# Side-chain variants of a nanobody designed against ZapA

ZapA is a bacterial cell division protein. The site considered here is a helical surface that combines alanines and leucines with polar and charged residues.

Target sequence: MSEERTADTTRIVLRSFGVMVTTYQERMAQLLEQANRADLAAEDALHLAASALALSARLTRRLREVNEHVLALEERALAQLQEQLSQRFPGVHVEPEE

Starting nanobody (VHH): EVQLVESGGGLVQPGGSLTLSCAASGFIFSIDAMAWYRQAPGKKRELVAFILSDDATLYMDSVKGRFTISRDNAKNSVYLQMNSLRAEDTAVYYCAAYDEFSVPSSWGQGTLVTVSS

Structure prediction before any mutation:
């Protein structure tokens, strides 16, 4: 049950991230097309730079969220392994590396 | 939905100062970027100042050194300190929030700044 819920949560996070990456790729392409316009004014360039910086900040935050989820999955897997080892080999403990 | 309310506009003499405030409310997702834009009559809306959630900033050249954007994440608010105001700064100032696709998608109703003798 907890493994199935973890797998479902992971699937949701990965699917959400995939949609986000596709959307950001499309948005970046639109910004690049605007930046290549021959009639680009200075105020338009500043707005495009702000938009690109906002995209970068959003992607960075979402990547951090995915990484935190991956680290939580790793912690769960190590705890499960330690439990399995303790059941099969009483008195043996795998110490986490500092 | 994010709702933005600007305040602090008014009439001021050249060389004067004003502080604009913008408060965000409603459905508040993580807001990674906020900005101030302005629009003078008959002109295009233009970016004045931009701030990321880590306080990195961007300014249009004509306001650099005179305007300072800041944010208070606890209050979901952004501010624009405007010093050494000039007649050319006369405009309606708009607060904007960037959505998750980095389009300014939420705007306030604007606050008028008039710089006149």
């Amino acid at each position: 049950m907890s493994e199935e819920r973890t797998a479902d949560t992971t699937r949701i996070v990965l699917r959400s991230f995939g949609v986000m990456v596709t959307t950001y790729q499309e948005r970046m392409a639109q910004l690049l097309e605007q930046a290549n316009r021959a009639d680009l004014a200075a105020e338009d360039a500043l707005h495009l730079a702000a938009s690109a910086l906002a995209l970068s900040a959003r992607l960075t935050r979402r990547l951090r969220e995915v990484n935190e989820h991956v680290l939580a999955l790793e912690e769960r897997a190590l705890a499960q392994l330690q439990e399995q080892l303790s059941q099969r080999f009483p008195g043996v403990h795998v110490e986490p590396e500092e | 939905e994010v709702q933005l309310v600007e305040s602090g506009g008014g009439l001021v003499q050249p060389g004067g100062s004003l502080t604009l405030s913008c408060a965000a409310s409603g459905f508040i997702f993580s807001i990674d970027a906020m900005a101030w834009y302005r629009q003078a009559p008959g002109k295009k809306r233009e970016l004045v100042a931009f701030i990321l959630s880590d306080d990195a900033t961007l300014y249009m050249d004509s306001v650099k050194g005179r305007f300072t954007i800041s944010r208070d994440n606890a209050k979901n608010s952004v501010y624009l300190q405007m010093n050494s105001l000039r007649a050319e700064d006369t405009a309606v100032y708009y607060c904007a929030a960037y959505d998750e696709f980095s389009v300014p998608s939420s705007w306030g109703q604007g606050t008028l700044v008039t710089v006149s003798s």

Numbering is sequential along each chain and follows no antibody scheme. Every binding outcome is a prediction drawn from a computed structure, and nothing is measured. Each round mutates the current lead, the best nanobody so far.

## Round 1: Ser30→Glu

With Ser30→Glu, predicted affinity stays about where it was. Ser30 in CDR1 only grazes target Arg58 and Arg61, whereas glutamate forms a salt bridge with Arg61. It also lies near target Glu65, and binder Glu46 approaches target Glu43, so repulsion may offset the attraction. Serine is retained.

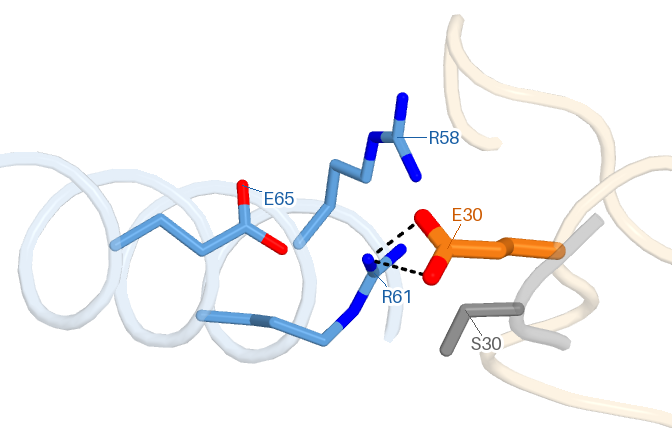
Ser30→Glu with target Arg58, Arg61 and Glu65; close-ups show the old side chain in gray, the new in orange and target residues in blue. Throughout, dashed lines are the polar contacts of just the one model drawn; a bond that most other predictions lack is treated as absent in the text.

## Round 2: Pro104→Leu

The Pro104→Leu variant gives a predicted loss of affinity. Pro104 in CDR3 rests against target His47, while the leucine variant cannot be placed reliably. Proline restricts the backbone and may help shape the loop, and it stays.

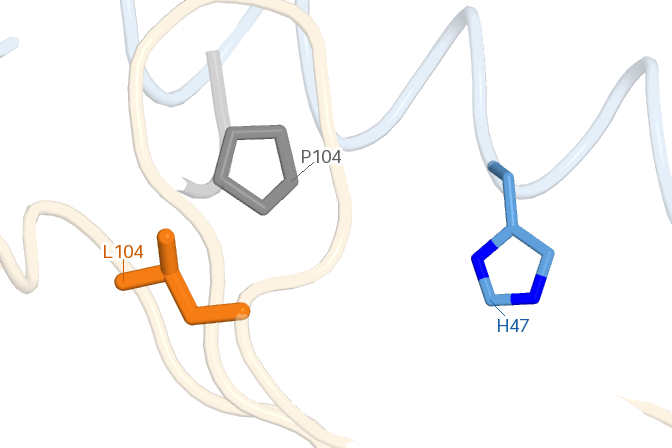
Pro104→Leu beside target His47.

## Round 3: Tyr98→Leu

Predicted binding after Tyr98→Leu is weaker. Tyr98 in CDR3 covers target Ala50 and Ala54; leucine's contacts are uncertain. A broad ring probably covers these small side chains better than a shorter, branched group. Tyrosine is kept.

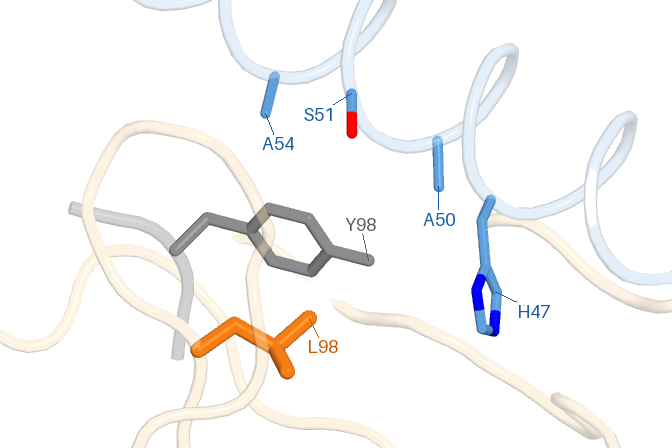
Tyr98→Leu with target His47, Ala50, Ser51 and Ala54.

## Round 4: Glu100→Phe

Computed against the current lead, Glu100→Phe is negative for binding. Glu100 in CDR3 lies against target Arg58 and makes a backbone hydrogen bond to target Tyr24. The variant has no dependable binding geometry and is dropped. Removing an acid beside arginine may contribute to the loss.

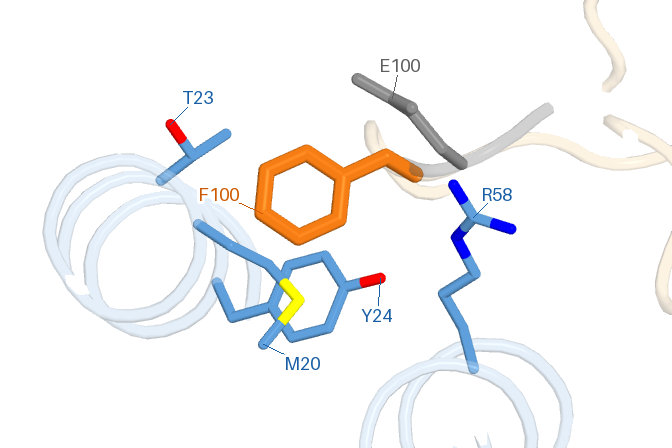
Glu100→Phe laid onto the earlier design's pose, with target Met20, Thr23, Tyr24 and Arg58.

## Round 5: Ser30→Gln

Ser30→Gln leaves the predicted hold on ZapA much as it was. Serine's marginal contacts give way to a backbone hydrogen bond with target Arg58. That bond brings no evident benefit, and the current lead is unchanged.

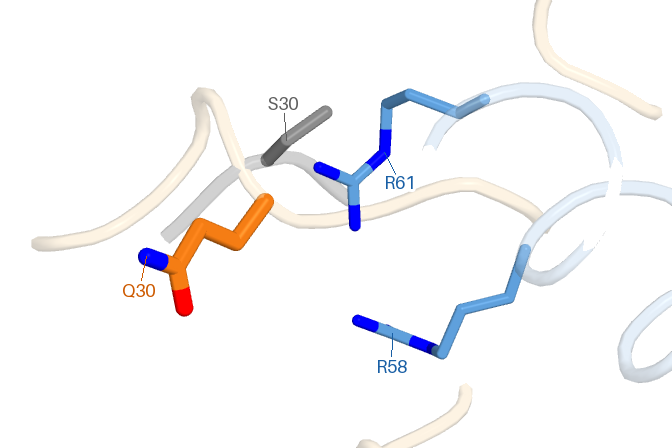
Ser30→Gln with target Arg58 and Arg61.

## Round 6: Glu100→Leu

With Glu100→Leu, predicted affinity falls. The model cannot establish what replaces glutamate's contacts with target Tyr24 and Arg58. Leucine is close to glutamate in size, which suggests that polarity or charge matters here. Glutamate stays.

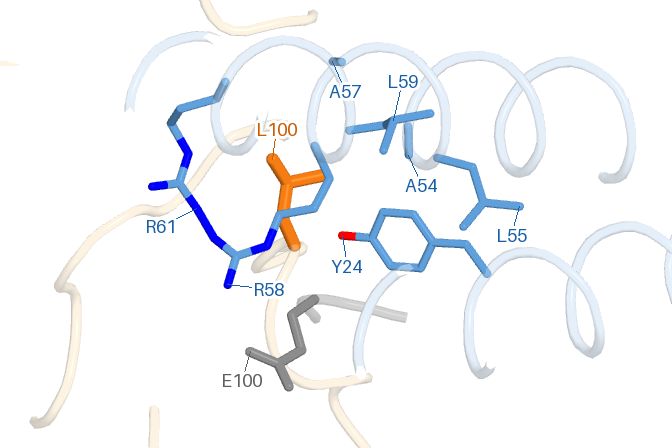
Glu100→Leu laid onto the earlier design's pose, with target residues including Tyr24, Leu55 and Arg58.

## Round 7: Ser102→Gly

The Ser102→Gly variant gives a predicted gain in affinity and becomes the current lead. Ser102 in CDR3 contacts target Ala54 and Leu55 and hydrogen-bonds to the Leu55 backbone. Glycine instead makes a backbone hydrogen bond to target Ser51. Its small size and flexibility may let the loop settle better against the helix.

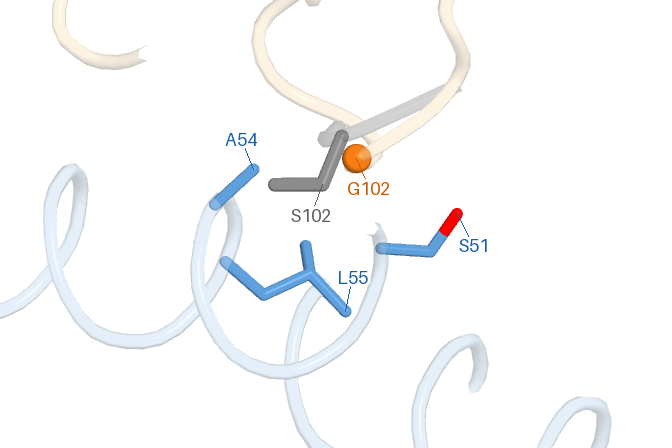
Ser102→Gly with target Ser51, Ala54 and Leu55.

## Round 8: Ser30→Tyr

Modelled binding after Ser30→Tyr is about the same. Tyrosine leans on target Arg61, which serine only brushes. The extra contact appears to add little, so serine remains.

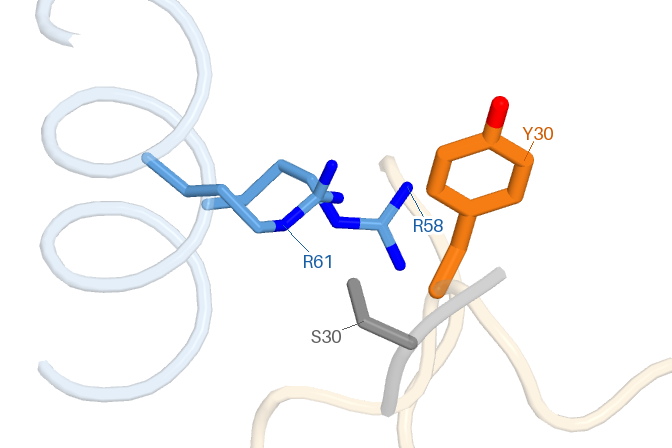
Ser30→Tyr with target Arg58 and Arg61.

## Round 9: Asp32→Asn

Relative to the current lead, Asp32→Asn is computed to be strongly negative for binding. Asp32 in CDR1 contacts target Ala57 and forms salt bridges with target Arg58 and Arg61. The variant yields no reliable complex and is discarded. Asparagine keeps roughly the same shape but is neutral, pointing to charge as the important property.

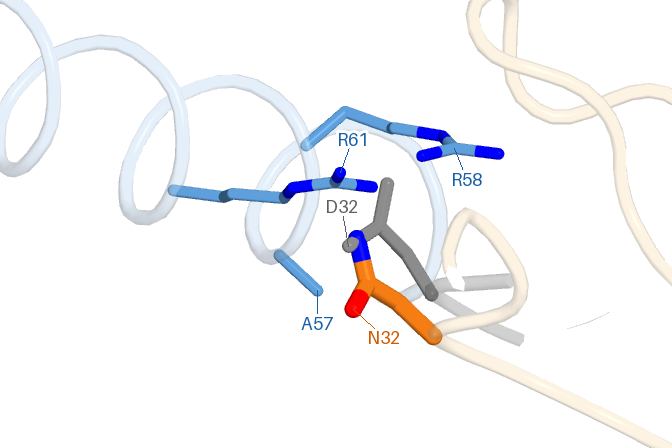
Asp32→Asn with target Ala57, Arg58 and Arg61.

## Round 10: Asp32→Tyr

Asp32→Tyr leaves the predicted hold far looser. Tyrosine cannot reproduce the salt bridges to target Arg58 and Arg61, and its placement is uncertain. Added bulk apparently does not substitute for charge, and aspartate is kept.

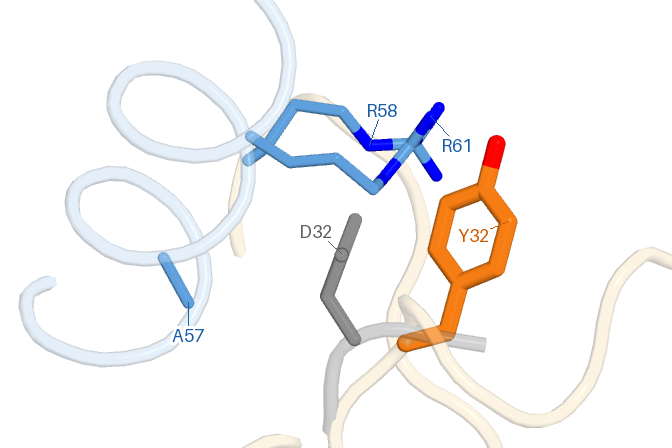
Asp32→Tyr laid onto the earlier design's pose, with target Ala57, Arg58 and Arg61.

## Round 11: Glu100→Trp

With Glu100→Trp, computed affinity falls. In the current lead, glutamate only skims target Leu55 and Arg58, and tryptophan does the same. The contacts do not explain the loss, and the mutation is dropped.

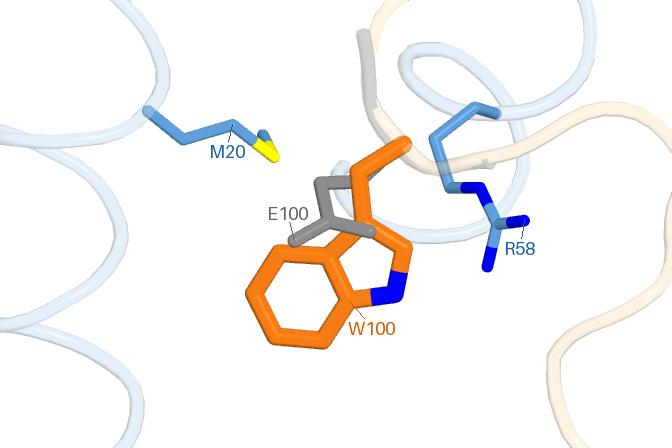
Glu100→Trp with target Met20 and Arg58.

## Round 12: Val103→Asp

The Val103→Asp variant shows a predicted affinity gain and is carried forward with Gly102. Val103 in CDR3 scarcely reaches target Arg27, whereas aspartate forms a salt bridge with it. This charge pairing probably drives the gain. Elsewhere, binder Leu52 gains contact with target Ala57, and binder Leu58 with target Ala49.

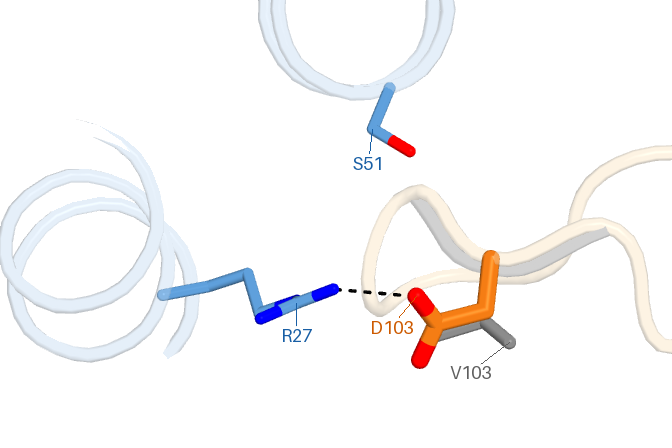
Val103→Asp with target Arg27 and Ser51.

## Round 13: Glu100→Phe

Predicted binding after Glu100→Phe, now alongside Gly102 and Asp103, is weaker. Phenylalanine keeps glutamate's contact with target Arg58 and adds target Met20 and Thr23, while binder Leu52 loses its packing against target Ala57. The added surface seemingly fails to repay the loss of that contact or of the charge. Glutamate is retained.

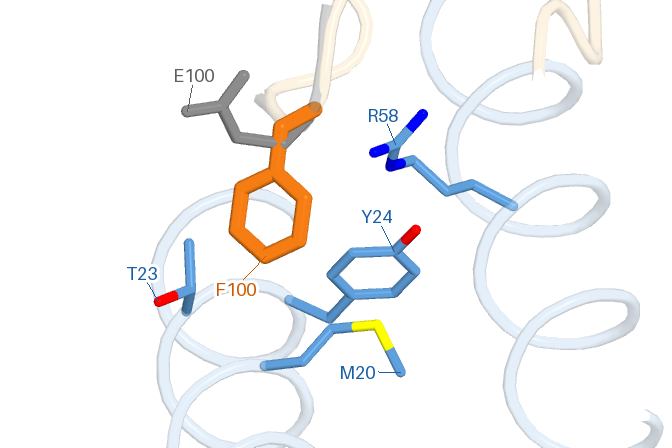
Glu100→Phe with target Met20, Thr23, Tyr24 and Arg58.

## Round 14: Gly102→Ser

Computed against the current lead, the reversion Gly102→Ser is negative for binding. Serine regains its contacts with target Ala54 and Leu55, including the hydrogen bond. However, glycine's bond to target Ser51 disappears, as does the packing of binder Leu52 against target Ala57. Even a small side chain seems to hinder the fit, so glycine stays.

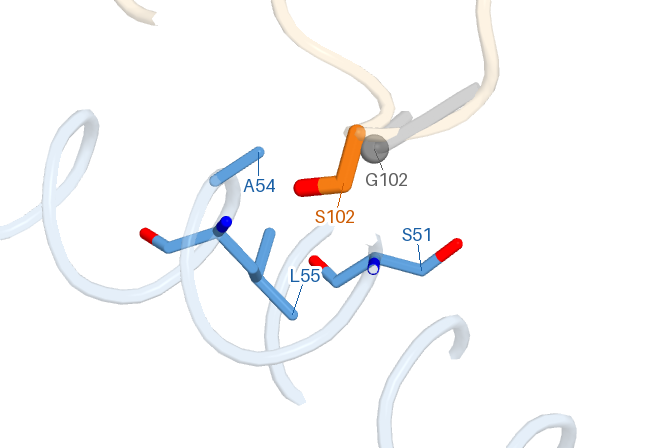
Gly102→Ser with target Ser51, Ala54 and Leu55.

## Round 15: Asp32→Tyr

Asp32→Tyr, repeated with Asp103 present, again leaves the modelled hold far looser. Asp32 here touches target Ala57, Arg58 and Arg61, with a salt bridge to Arg61. The variant cannot be positioned with confidence and is rejected. The acid at binder position 103 apparently cannot compensate.

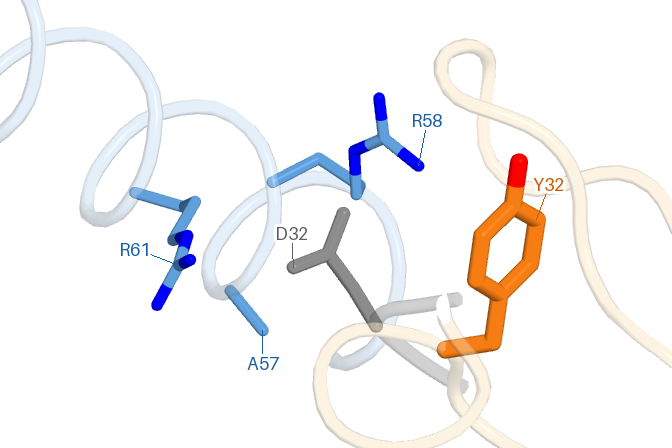
Asp32→Tyr with target Ala57, Arg58 and Arg61.

## Round 16: Phe50→Ala

With Phe50→Ala, predicted affinity falls sharply. Phe50 in CDR2 spans target Ala50, Leu53 and Ala54, while alanine keeps only a faint contact with target Ala50. Removing the ring probably leaves this hydrophobic patch poorly covered. Phenylalanine remains.

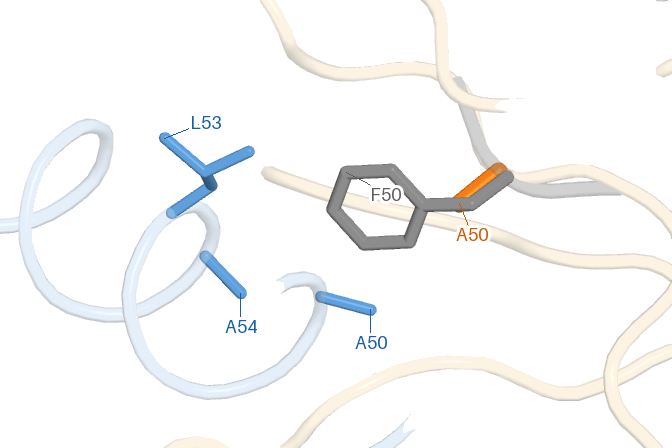
Phe50→Ala with target Ala50, Leu53 and Ala54.

## Round 17: Tyr59→Leu

The Tyr59→Leu variant is near parity in predicted affinity. Both side chains at this CDR2 position make only glancing contact with target Leu46, consistent with a peripheral role. Tyrosine is kept.

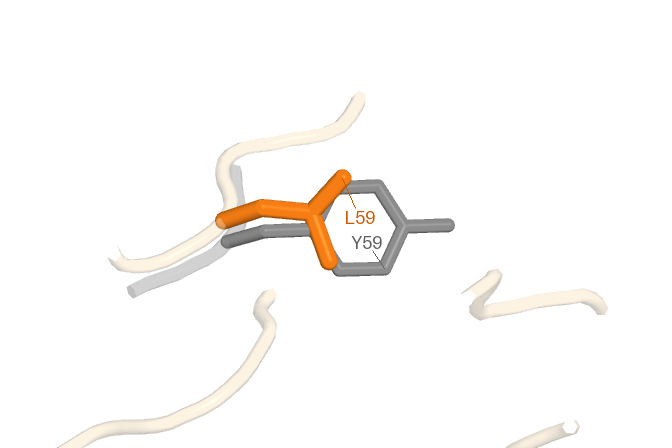
Tyr59→Leu, with no target residue close enough to be drawn.

## Round 18: Leu52→Ser

Predicted binding after Leu52→Ser is stronger, and the mutation is adopted. Leu52 in CDR2 presses against target Leu53 and Ala57, which serine hardly reaches. However, binder Asp54 now meets target Ala57, and binder Ala56 meets target Leu53. Target His47 gains contact with binder Leu47 and loses it with binder Pro104. The smaller residue may allow its neighbours to seat more closely.

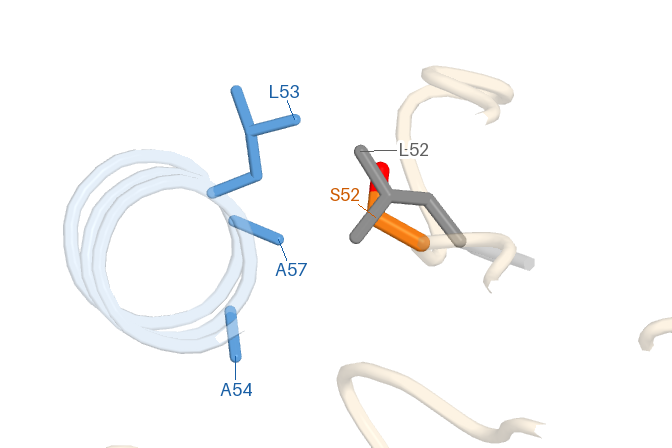
Leu52→Ser with target Leu53, Ala54 and Ala57.

## Leu52→Ser/Ser102→Gly/Val103→Asp

The best design of the series carries Leu52→Ser/Ser102→Gly/Val103→Asp. Its predicted binding is far stronger than that of the starting nanobody, and its interface is modelled with moderate confidence.

Final sequence: EVQLVESGGGLVQPGGSLTLSCAASGFIFSIDAMAWYRQAPGKKRELVAFISSDDATLYMDSVKGRFTISRDNAKNSVYLQMNSLRAEDTAVYYCAAYDEFGDPSSWGQGTLVTVSS

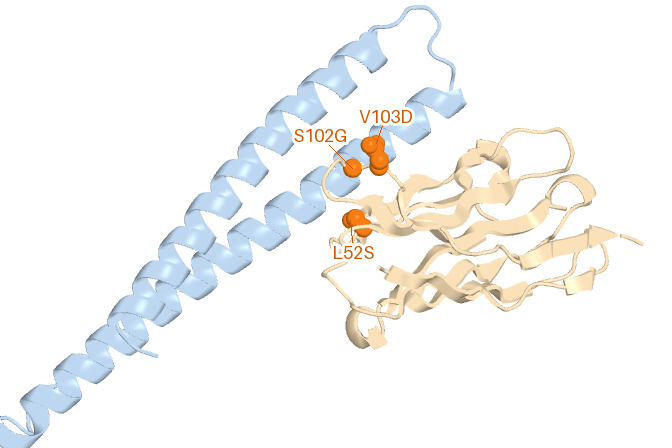
The whole final complex, with ZapA in pale blue, the nanobody in pale orange and side chains that differ from the start as orange spheres.

## What ZapA wants from a binder

The predictions favor aromatic cover over target Ala50 and Ala54, supplied by binder Phe50 and Tyr98, together with acids facing the target's arginines. Binder Asp32 pairs with target Arg61, and binder Asp103 with target Arg27. Binder Glu100, beside target Arg58, outperforms every hydrophobic replacement tried, although the reason is less clear.

The models also prefer small residues at two binder positions, glycine at 102 and serine at 52, and proline over leucine at 104. Binder Tyr37, Leu47, Leu58 and Phe101 contribute contacts but are untested, while the substitutions at positions 30 and 59 make little difference.

The largest predicted penalties come from neutralizing binder Asp32 or removing the ring of binder Phe50. Adding bulk simply to gain contacts is not favored either, as it brings no predicted benefit at position 30 and a loss at position 100.